The target was Gem-associated protein 7 from Mucorineae.

Target sequence: MNAAERQLRERYLDLWLQATQDKPHMTFYMHGHTQVKGVFCSTDSENNRFRVDQLASPLGLYERVTLRGTDIDRIEYSLKKE

Starting antibody Fv, numbered sequentially along each chain: VH: QVQLTESGPGLVAPSQSLSITCTVSGFSLTSYNIHWVRQPPGKGLEWLVVIFAPGVKVYNSALKSRLSISKDNSKSQVFLKMNSLQTDDTAMYYCARSSTMDYWGQGTTLTVSS VL: DIELTQSPATLSVTPGDSVSLSCRASQSISNYLHWYQQKSHESPRLLIKYASTLESGIPSRFSGSGSGTDFTLSINSVETEDFGMYFCQQVNSFPITFGGGTKLEIK

Modelled complex:
């Protein structure tokens, strides 16, 4: 891994460490074009799993959910706005 | 029997704020989600916001900067506020229960006019 | 936002005719689509949930079909009380969106 790749990886990890502390509201754009919203709690180092509280979909609210990373197309959130 | 009833000011001047109330009976706000939906005269339906039973809120992002929702479970009331009203906010405003919106109120008319 | 396109905009029929109303989604919404009827000066009334499940109390002449992007509401032998507006609604993604409606009117 070259220096540019290492630096990008380190910034990426810092992003998720900050999010884990902040517990921000996130919008998850899932495969199949489903949009759901919830409170991000944690993810693993390879983003294979995302722990999300109060996951809101038009169908209902789920208190605690683990989302598979491979089911997510895109994530949106704003820090410090929740 | 399940019932939802909207009440609001009727006529409001541009740039002012809307406050409308959905009063429910026959079920608890701690068990059911409430949506707000509006319908301009002679037009289709626009979803505004949901408040879930535990209090989690999701707004239509197109209107999020102007909308606020809250509720008082003990009074069986849900409150919708909308700021910076313009004439194109003129509509019938409905509250509806659950994700299937199986019960709707009769609606309350808002006219935004000078 | 998921756009729902209903067609036709207006459908003129004689009581006793059978009709189909179309709702097309801009992207797949699986079966997360509901159908509503709205008569003049009334609130919407839920007819069909999850594309094909008839709501309790709704006459069996109403049925729904489709999945993905193409959905159909069918009324077998239209009755005089069926005239009014029909809306589809997707509940796949926020924001929840409605189609523009089909007006069913007497010919």

Nothing was measured here: all structures and outcomes are computed predictions.

## Trial 1: heavy F52Y

Heavy F52Y ranked about level with the starting design, which remained the current lead. Heavy Phe52, in CDR-H2, had rested against target Ala56, Gly60 and Leu61. Tyrosine kept the aromatic ring and added a hydroxyl, but the variant could not be placed reliably, so its contacts were unknown.

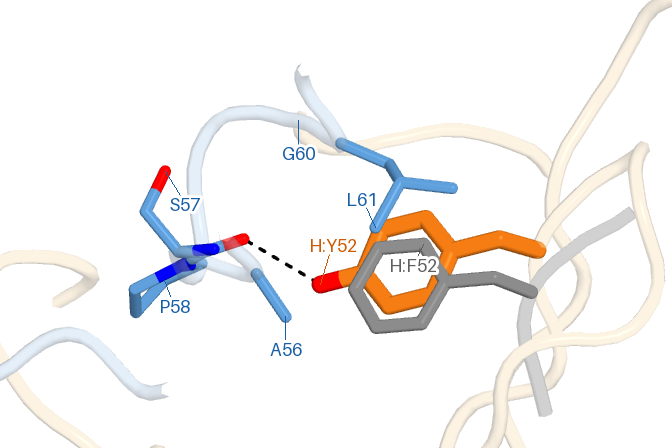
Heavy F52Y, with the old side chain in gray, the new one in orange, and target Ala56, Ser57, Pro58, Gly60 and Leu61 in blue. In every panel, a dashed line is a polar contact in that particular model; the text follows the consensus of the predictions, so the two can differ.

## Trial 2: light S93T

Light S93T left computed binding essentially unchanged and was not kept. Light Ser93, in CDR-L3, had hydrogen-bonded to the backbone of target His33 and Gln35 and packed against Gln35. Threonine, which also carries a hydroxyl, preserved the interactions with Gln35 but lost the bond to His33, suggesting that this bond mattered little.

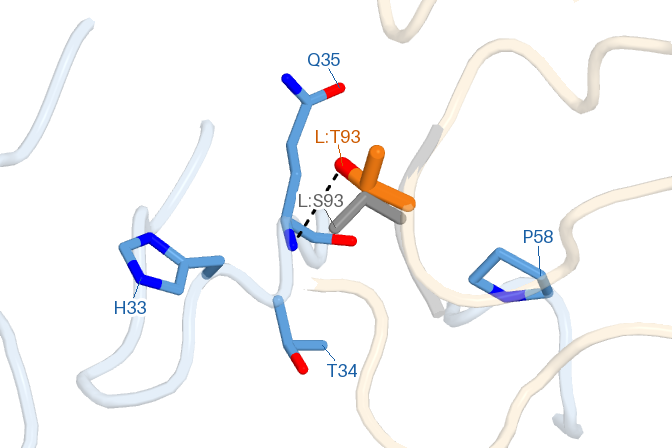
Light S93T beside target His33, Thr34, Gln35 and Pro58.

## Trial 3: light I96Y

Light I96Y was predicted to destabilize the complex and was dropped. Light Ile96, in CDR-L3, had made a nonpolar contact with Pro58 in a target loop. No dependable pose emerged for the variant, though the larger, more polar tyrosine may have fitted poorly against the proline.

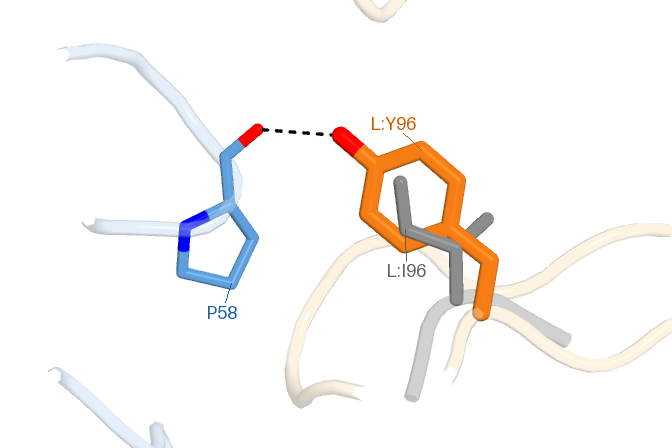
Light I96Y next to target Pro58.

## Trial 4: heavy P54M

Heavy P54M ranked worse than the current lead. Heavy Pro54 had leaned on target Leu61, whereas the placement of methionine was uncertain. Because proline restricts the backbone, a flexible replacement may have loosened CDR-H2. Proline stayed.

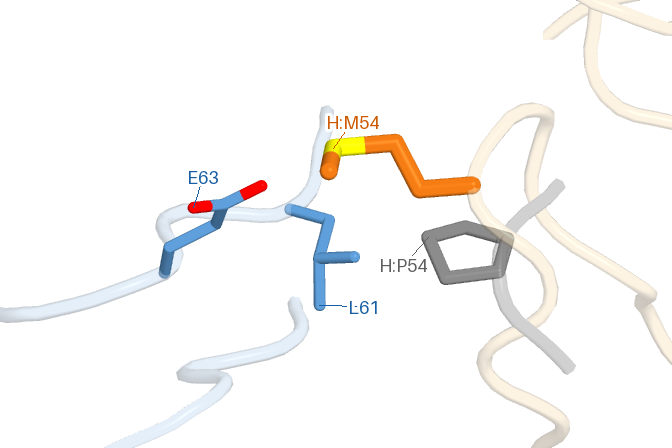
Heavy P54M with target Leu61 and Glu63.

## Trial 5: light F94W

Light F94W was predicted to stabilize the complex, and the variant became the current lead. Light Phe94, in CDR-L3, had touched target Lys37, Ala56, Ser57 and Pro58. Tryptophan kept those contacts and extended to Gln35 and Val36. It also hydrogen-bonded to the backbone of target Ala56, while its own backbone bonded to Gln35.

An indole offers a broader face than a phenyl ring, plus an NH donor suited to exposed backbone carbonyls. These features probably outweighed the loss of the bond between light Ser93 and the backbone of target His33.

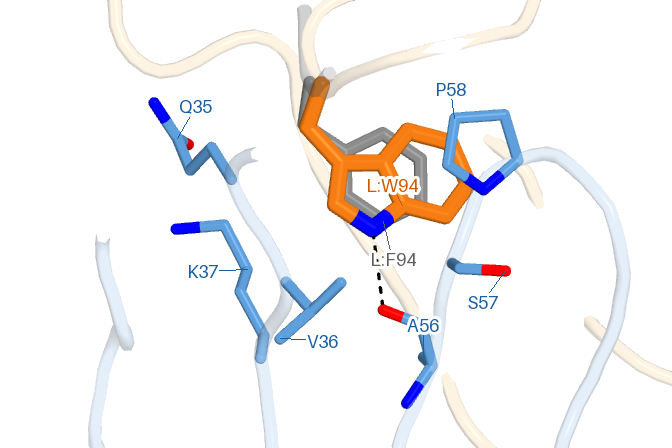
Light F94W among target Gln35, Val36, Lys37, Ala56, Ser57 and Pro58.

## Trial 6: heavy V56F

With heavy V56F, computed binding went down, so the current lead kept valine. Heavy Val56, in CDR-H2, had packed against target Gln54 and Leu61. Phenylalanine met target His25 and Ala56 instead, and light Ser93 lost a contact with target Thr34. In this pose, the ring's new contacts apparently did not repay those given up.

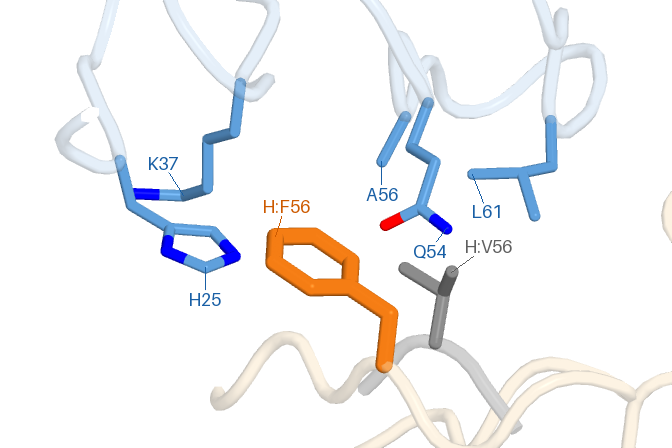
Heavy V56F near target His25, Lys37, Gln54, Ala56 and Leu61.

## Trial 7: heavy F52L

Heavy F52L ranked far worse and was discarded. The phenyl ring had covered target Ala56, Gly60 and Leu61, and the leucine variant gave no trustworthy arrangement. Leucine is hydrophobic but not flat, so hydrophobicity alone seemed insufficient here.

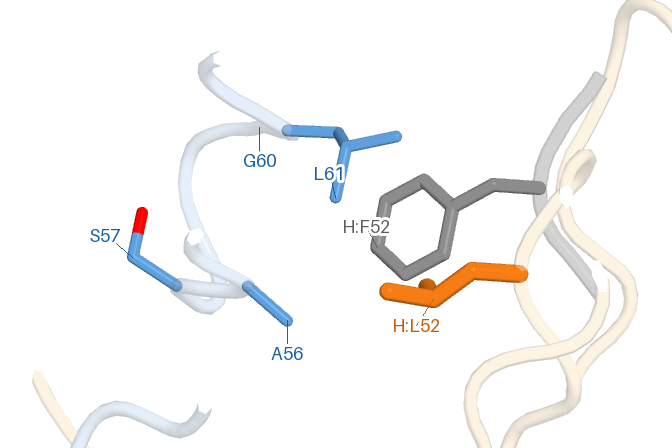
Heavy F52L facing target Ala56, Ser57, Gly60 and Leu61.

## Trial 8: heavy F52A

Computed binding fell sharply with heavy F52A, which was not adopted. The variant's pose was unresolved, but a methyl group could hardly have spanned target Ala56, Gly60 and Leu61 as the ring had. The likely cost was lost packing.

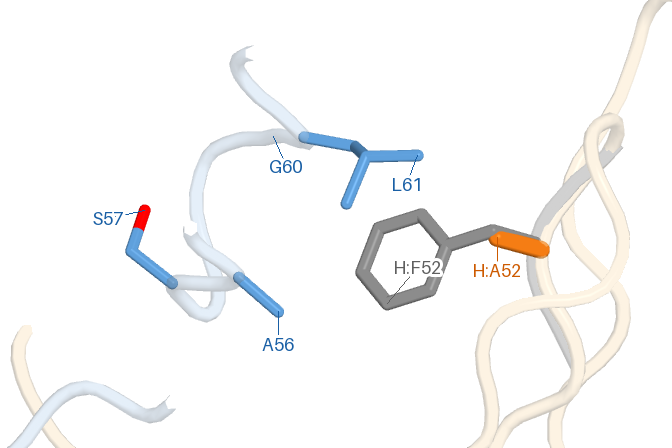
Heavy F52A laid onto the earlier design's pose, with target Ala56, Ser57, Gly60 and Leu61.

## Trial 9: heavy V58F

Heavy V58F was superior by the score and joined light F94W in the current lead. Heavy Val58, in CDR-H2, had reached only target Lys37. Phenylalanine lay against Gln35, Val36, Lys37 and Ala56, a strand surface where even the polar residues offer methylene groups to a ring.

The pose also shifted. The backbone of heavy Lys57 gained a hydrogen bond to target Lys37, and heavy Val56 moved from target Gln54 and Leu61 to Lys37 and Ala56. Light Gln27 lost a hydrogen bond to the backbone of target His33. The benefit plausibly came from both the wider packing and the new seating of CDR-H2.

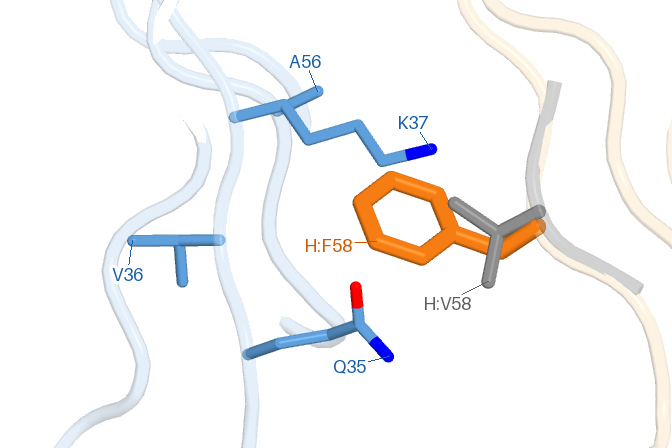
Heavy V58F, with the old binder laid onto the new pose, beside target Gln35, Val36, Lys37 and Ala56.

## Trial 10: heavy F52I

Heavy F52I was predicted to destabilize the complex greatly and was rejected. Heavy Phe52 had held its contacts with target Ala56, Gly60 and Leu61 through the shift. Isoleucine yielded no reliable pose; like leucine, its branched chain probably could not stand in for a flat ring.

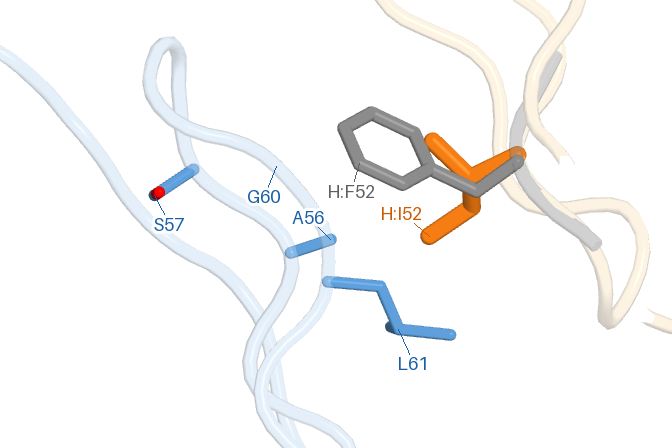
Heavy F52I overlaid on the earlier design's pose, near target Ala56, Ser57, Gly60 and Leu61.

## Trial 11: light W94M

Light W94M was far inferior by the score, and tryptophan stayed. In the shifted pose, light Trp94 had packed against target Gln35, Ser57 and Pro58, hydrogen-bonded to the Gln35 backbone, and bonded through its own backbone to Thr34. Methionine's contacts could not be established, but its lack of a ring and a side-chain donor may explain the drop.

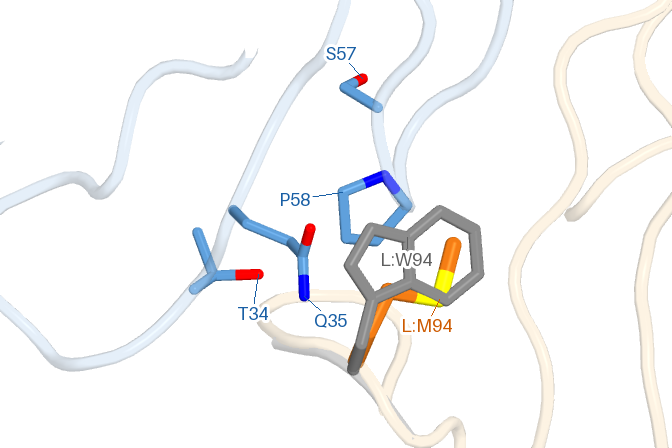
Light W94M laid onto the earlier design's pose, with target Thr34, Gln35, Ser57 and Pro58.

## Trial 12: heavy F52T

Heavy F52T ranked far below the current lead and was set aside. No clear pose was obtained. Small and polar, threonine was presumably a poor match for the nonpolar patch of target Ala56, Gly60 and Leu61 that phenylalanine had covered.

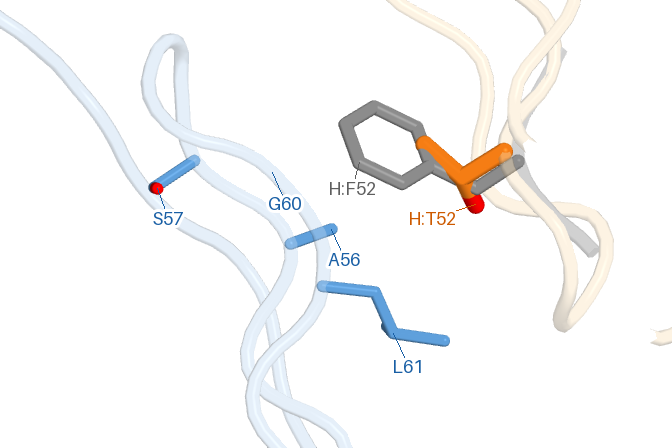
Heavy F52T superimposed on the earlier design's pose, by target Ala56, Ser57, Gly60 and Leu61.

## Trial 13: heavy V56F

Heavy V56F, now made alongside heavy Phe58, raised computed binding and was carried into the current lead. Valine had touched target Lys37 and Ala56. Phenylalanine retained both and added His25 and Gly38, where the lack of a glycine side chain may have let the ring lie close to the strand.

The same mutation had ranked worse in trial 6, and the two backgrounds differed only by heavy V58F. The accompanying shift probably allowed the ring to extend existing contacts, where earlier it had traded them away. A mutation can therefore deserve another test after the pose changes.

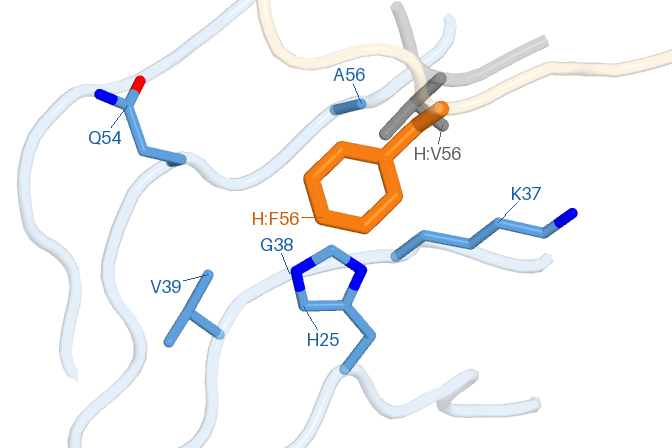
Heavy V56F among target His25, Lys37, Gly38, Val39, Gln54 and Ala56.

## Trial 14: light Y32H

Light Y32H made no clear difference to computed binding and was not retained. Light Tyr32, in CDR-L1, had packed against Leu59 in a target loop, and histidine did likewise. The smaller ring seemed adequate for this contact.

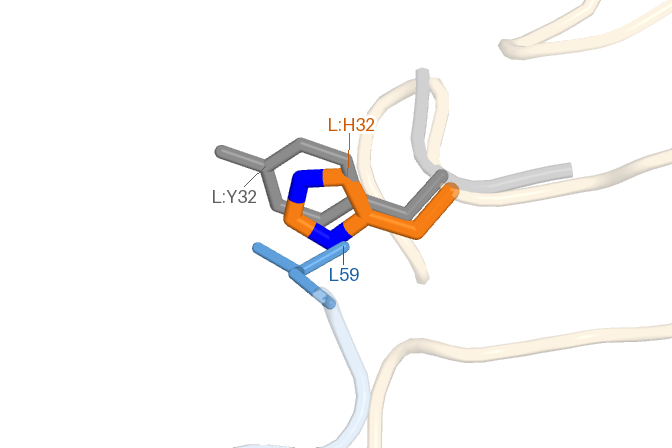
Light Y32H beside target Leu59.

## Trial 15: heavy Y32S

Heavy Y32S ranked about the same, leaving the current lead in place. Neither side chain at this CDR-H1 position contacted the target consistently. Heavy Ser99, in CDR-H3, gained a hydrogen bond to the backbone of target Leu59, but this brought no evident advantage.

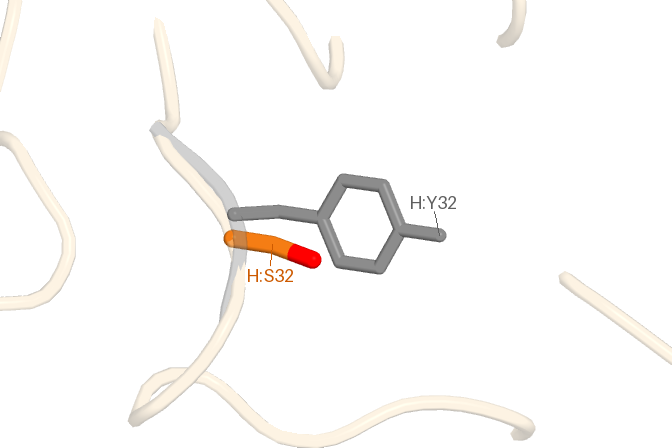
Heavy Y32S, with no target residue close enough to be drawn.

## Trial 16: light W94K

Light W94K sent computed binding steeply down and was dropped. Tryptophan had hydrogen-bonded to the backbone of target Gln35 and rested on Gln35, Ser57 and Pro58. The lysine variant could not be positioned with confidence. As with methionine, losing the indole was the likely cause, perhaps compounded by the cost of burying a charge.

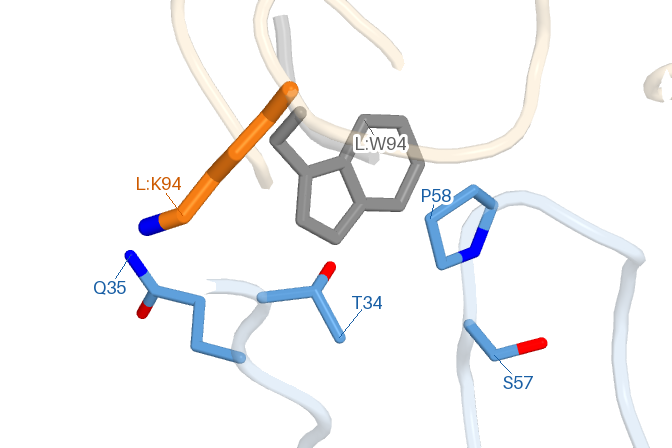
Light W94K overlaid on the earlier design's pose, near target Thr34, Gln35, Ser57 and Pro58.

## Trial 17: light N92T

Light N92T was roughly equivalent by the score and was not carried forward. Light Asn92, in CDR-L3, had formed hydrogen bonds to the target in the starting design, but by now it only grazed target Thr34 and Pro58. Threonine brushed the same residues, so there was apparently little to gain or lose.

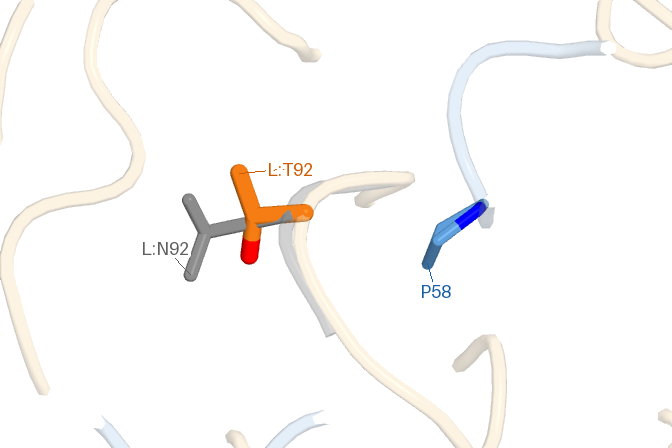
Light N92T next to target Pro58.

## Trial 18: light Y32R

Light Y32R was predicted to leave the complex about as stable as before, and tyrosine remained. Arginine took over the packing against target Leu59, perhaps through its aliphatic stem. Together with the histidine result, this suggested that the contact accepted sizeable side chains of quite different chemistry.

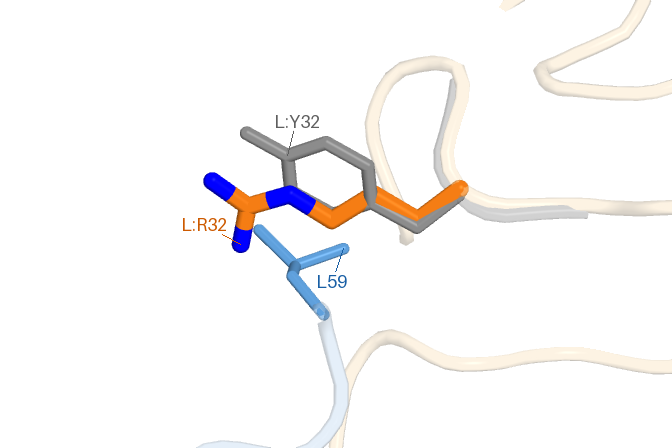
Light Y32R with target Leu59.

## The final design

The best design was the lead from trial 13, combining light F94W with heavy V56F+V58F. It ranked far better than the start, and its interface was predicted with moderate confidence.

Final sequences: VH: QVQLTESGPGLVAPSQSLSITCTVSGFSLTSYNIHWVRQPPGKGLEWLVVIFAPGFKFYNSALKSRLSISKDNSKSQVFLKMNSLQTDDTAMYYCARSSTMDYWGQGTTLTVSS VL: DIELTQSPATLSVTPGDSVSLSCRASQSISNYLHWYQQKSHESPRLLIKYASTLESGIPSRFSGSGSGTDFTLSINSVETEDFGMYFCQQVNSWPITFGGGTKLEIK

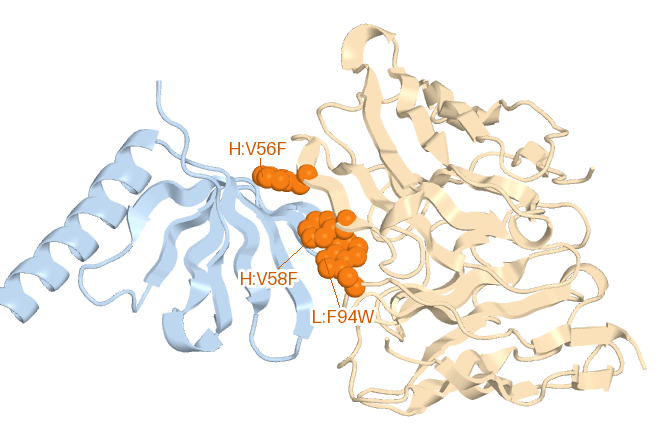
The whole final complex, with the target in pale blue, the binder in pale orange, and side chains that differ from the start as orange spheres.

## What the predictions favored

The predictions favored aromatic faces from CDR-H2 and CDR-L3 laid over target Gln35 to Gly38 and Ala56 to Leu61. Heavy position 52 appeared to need a ring against target Ala56, Gly60 and Leu61. Tyrosine ranked level with phenylalanine, though with an uncertain pose, while leucine, isoleucine, alanine and threonine ranked far worse. Light position 94 did best with tryptophan, which combined broad packing with a hydrogen bond to the target backbone.

Phenylalanine was preferred to valine at heavy position 58, where it came with a hydrogen bond from the heavy Lys57 backbone to target Lys37. At heavy position 56, phenylalanine helped only once heavy Phe58 was present. Heavy Pro54 on target Leu61, heavy Ser99 on Leu59 and the Gly60 backbone, and light Tyr32 on Leu59 completed the modelled interface.

Light positions 32, 92 and 93 and heavy position 32 tolerated the mutations tried without benefit. The changes to avoid, by these predictions, were removing the ring at heavy 52 or light 94 and, at least in the starting design, placing methionine at heavy 54 or tyrosine at light 96.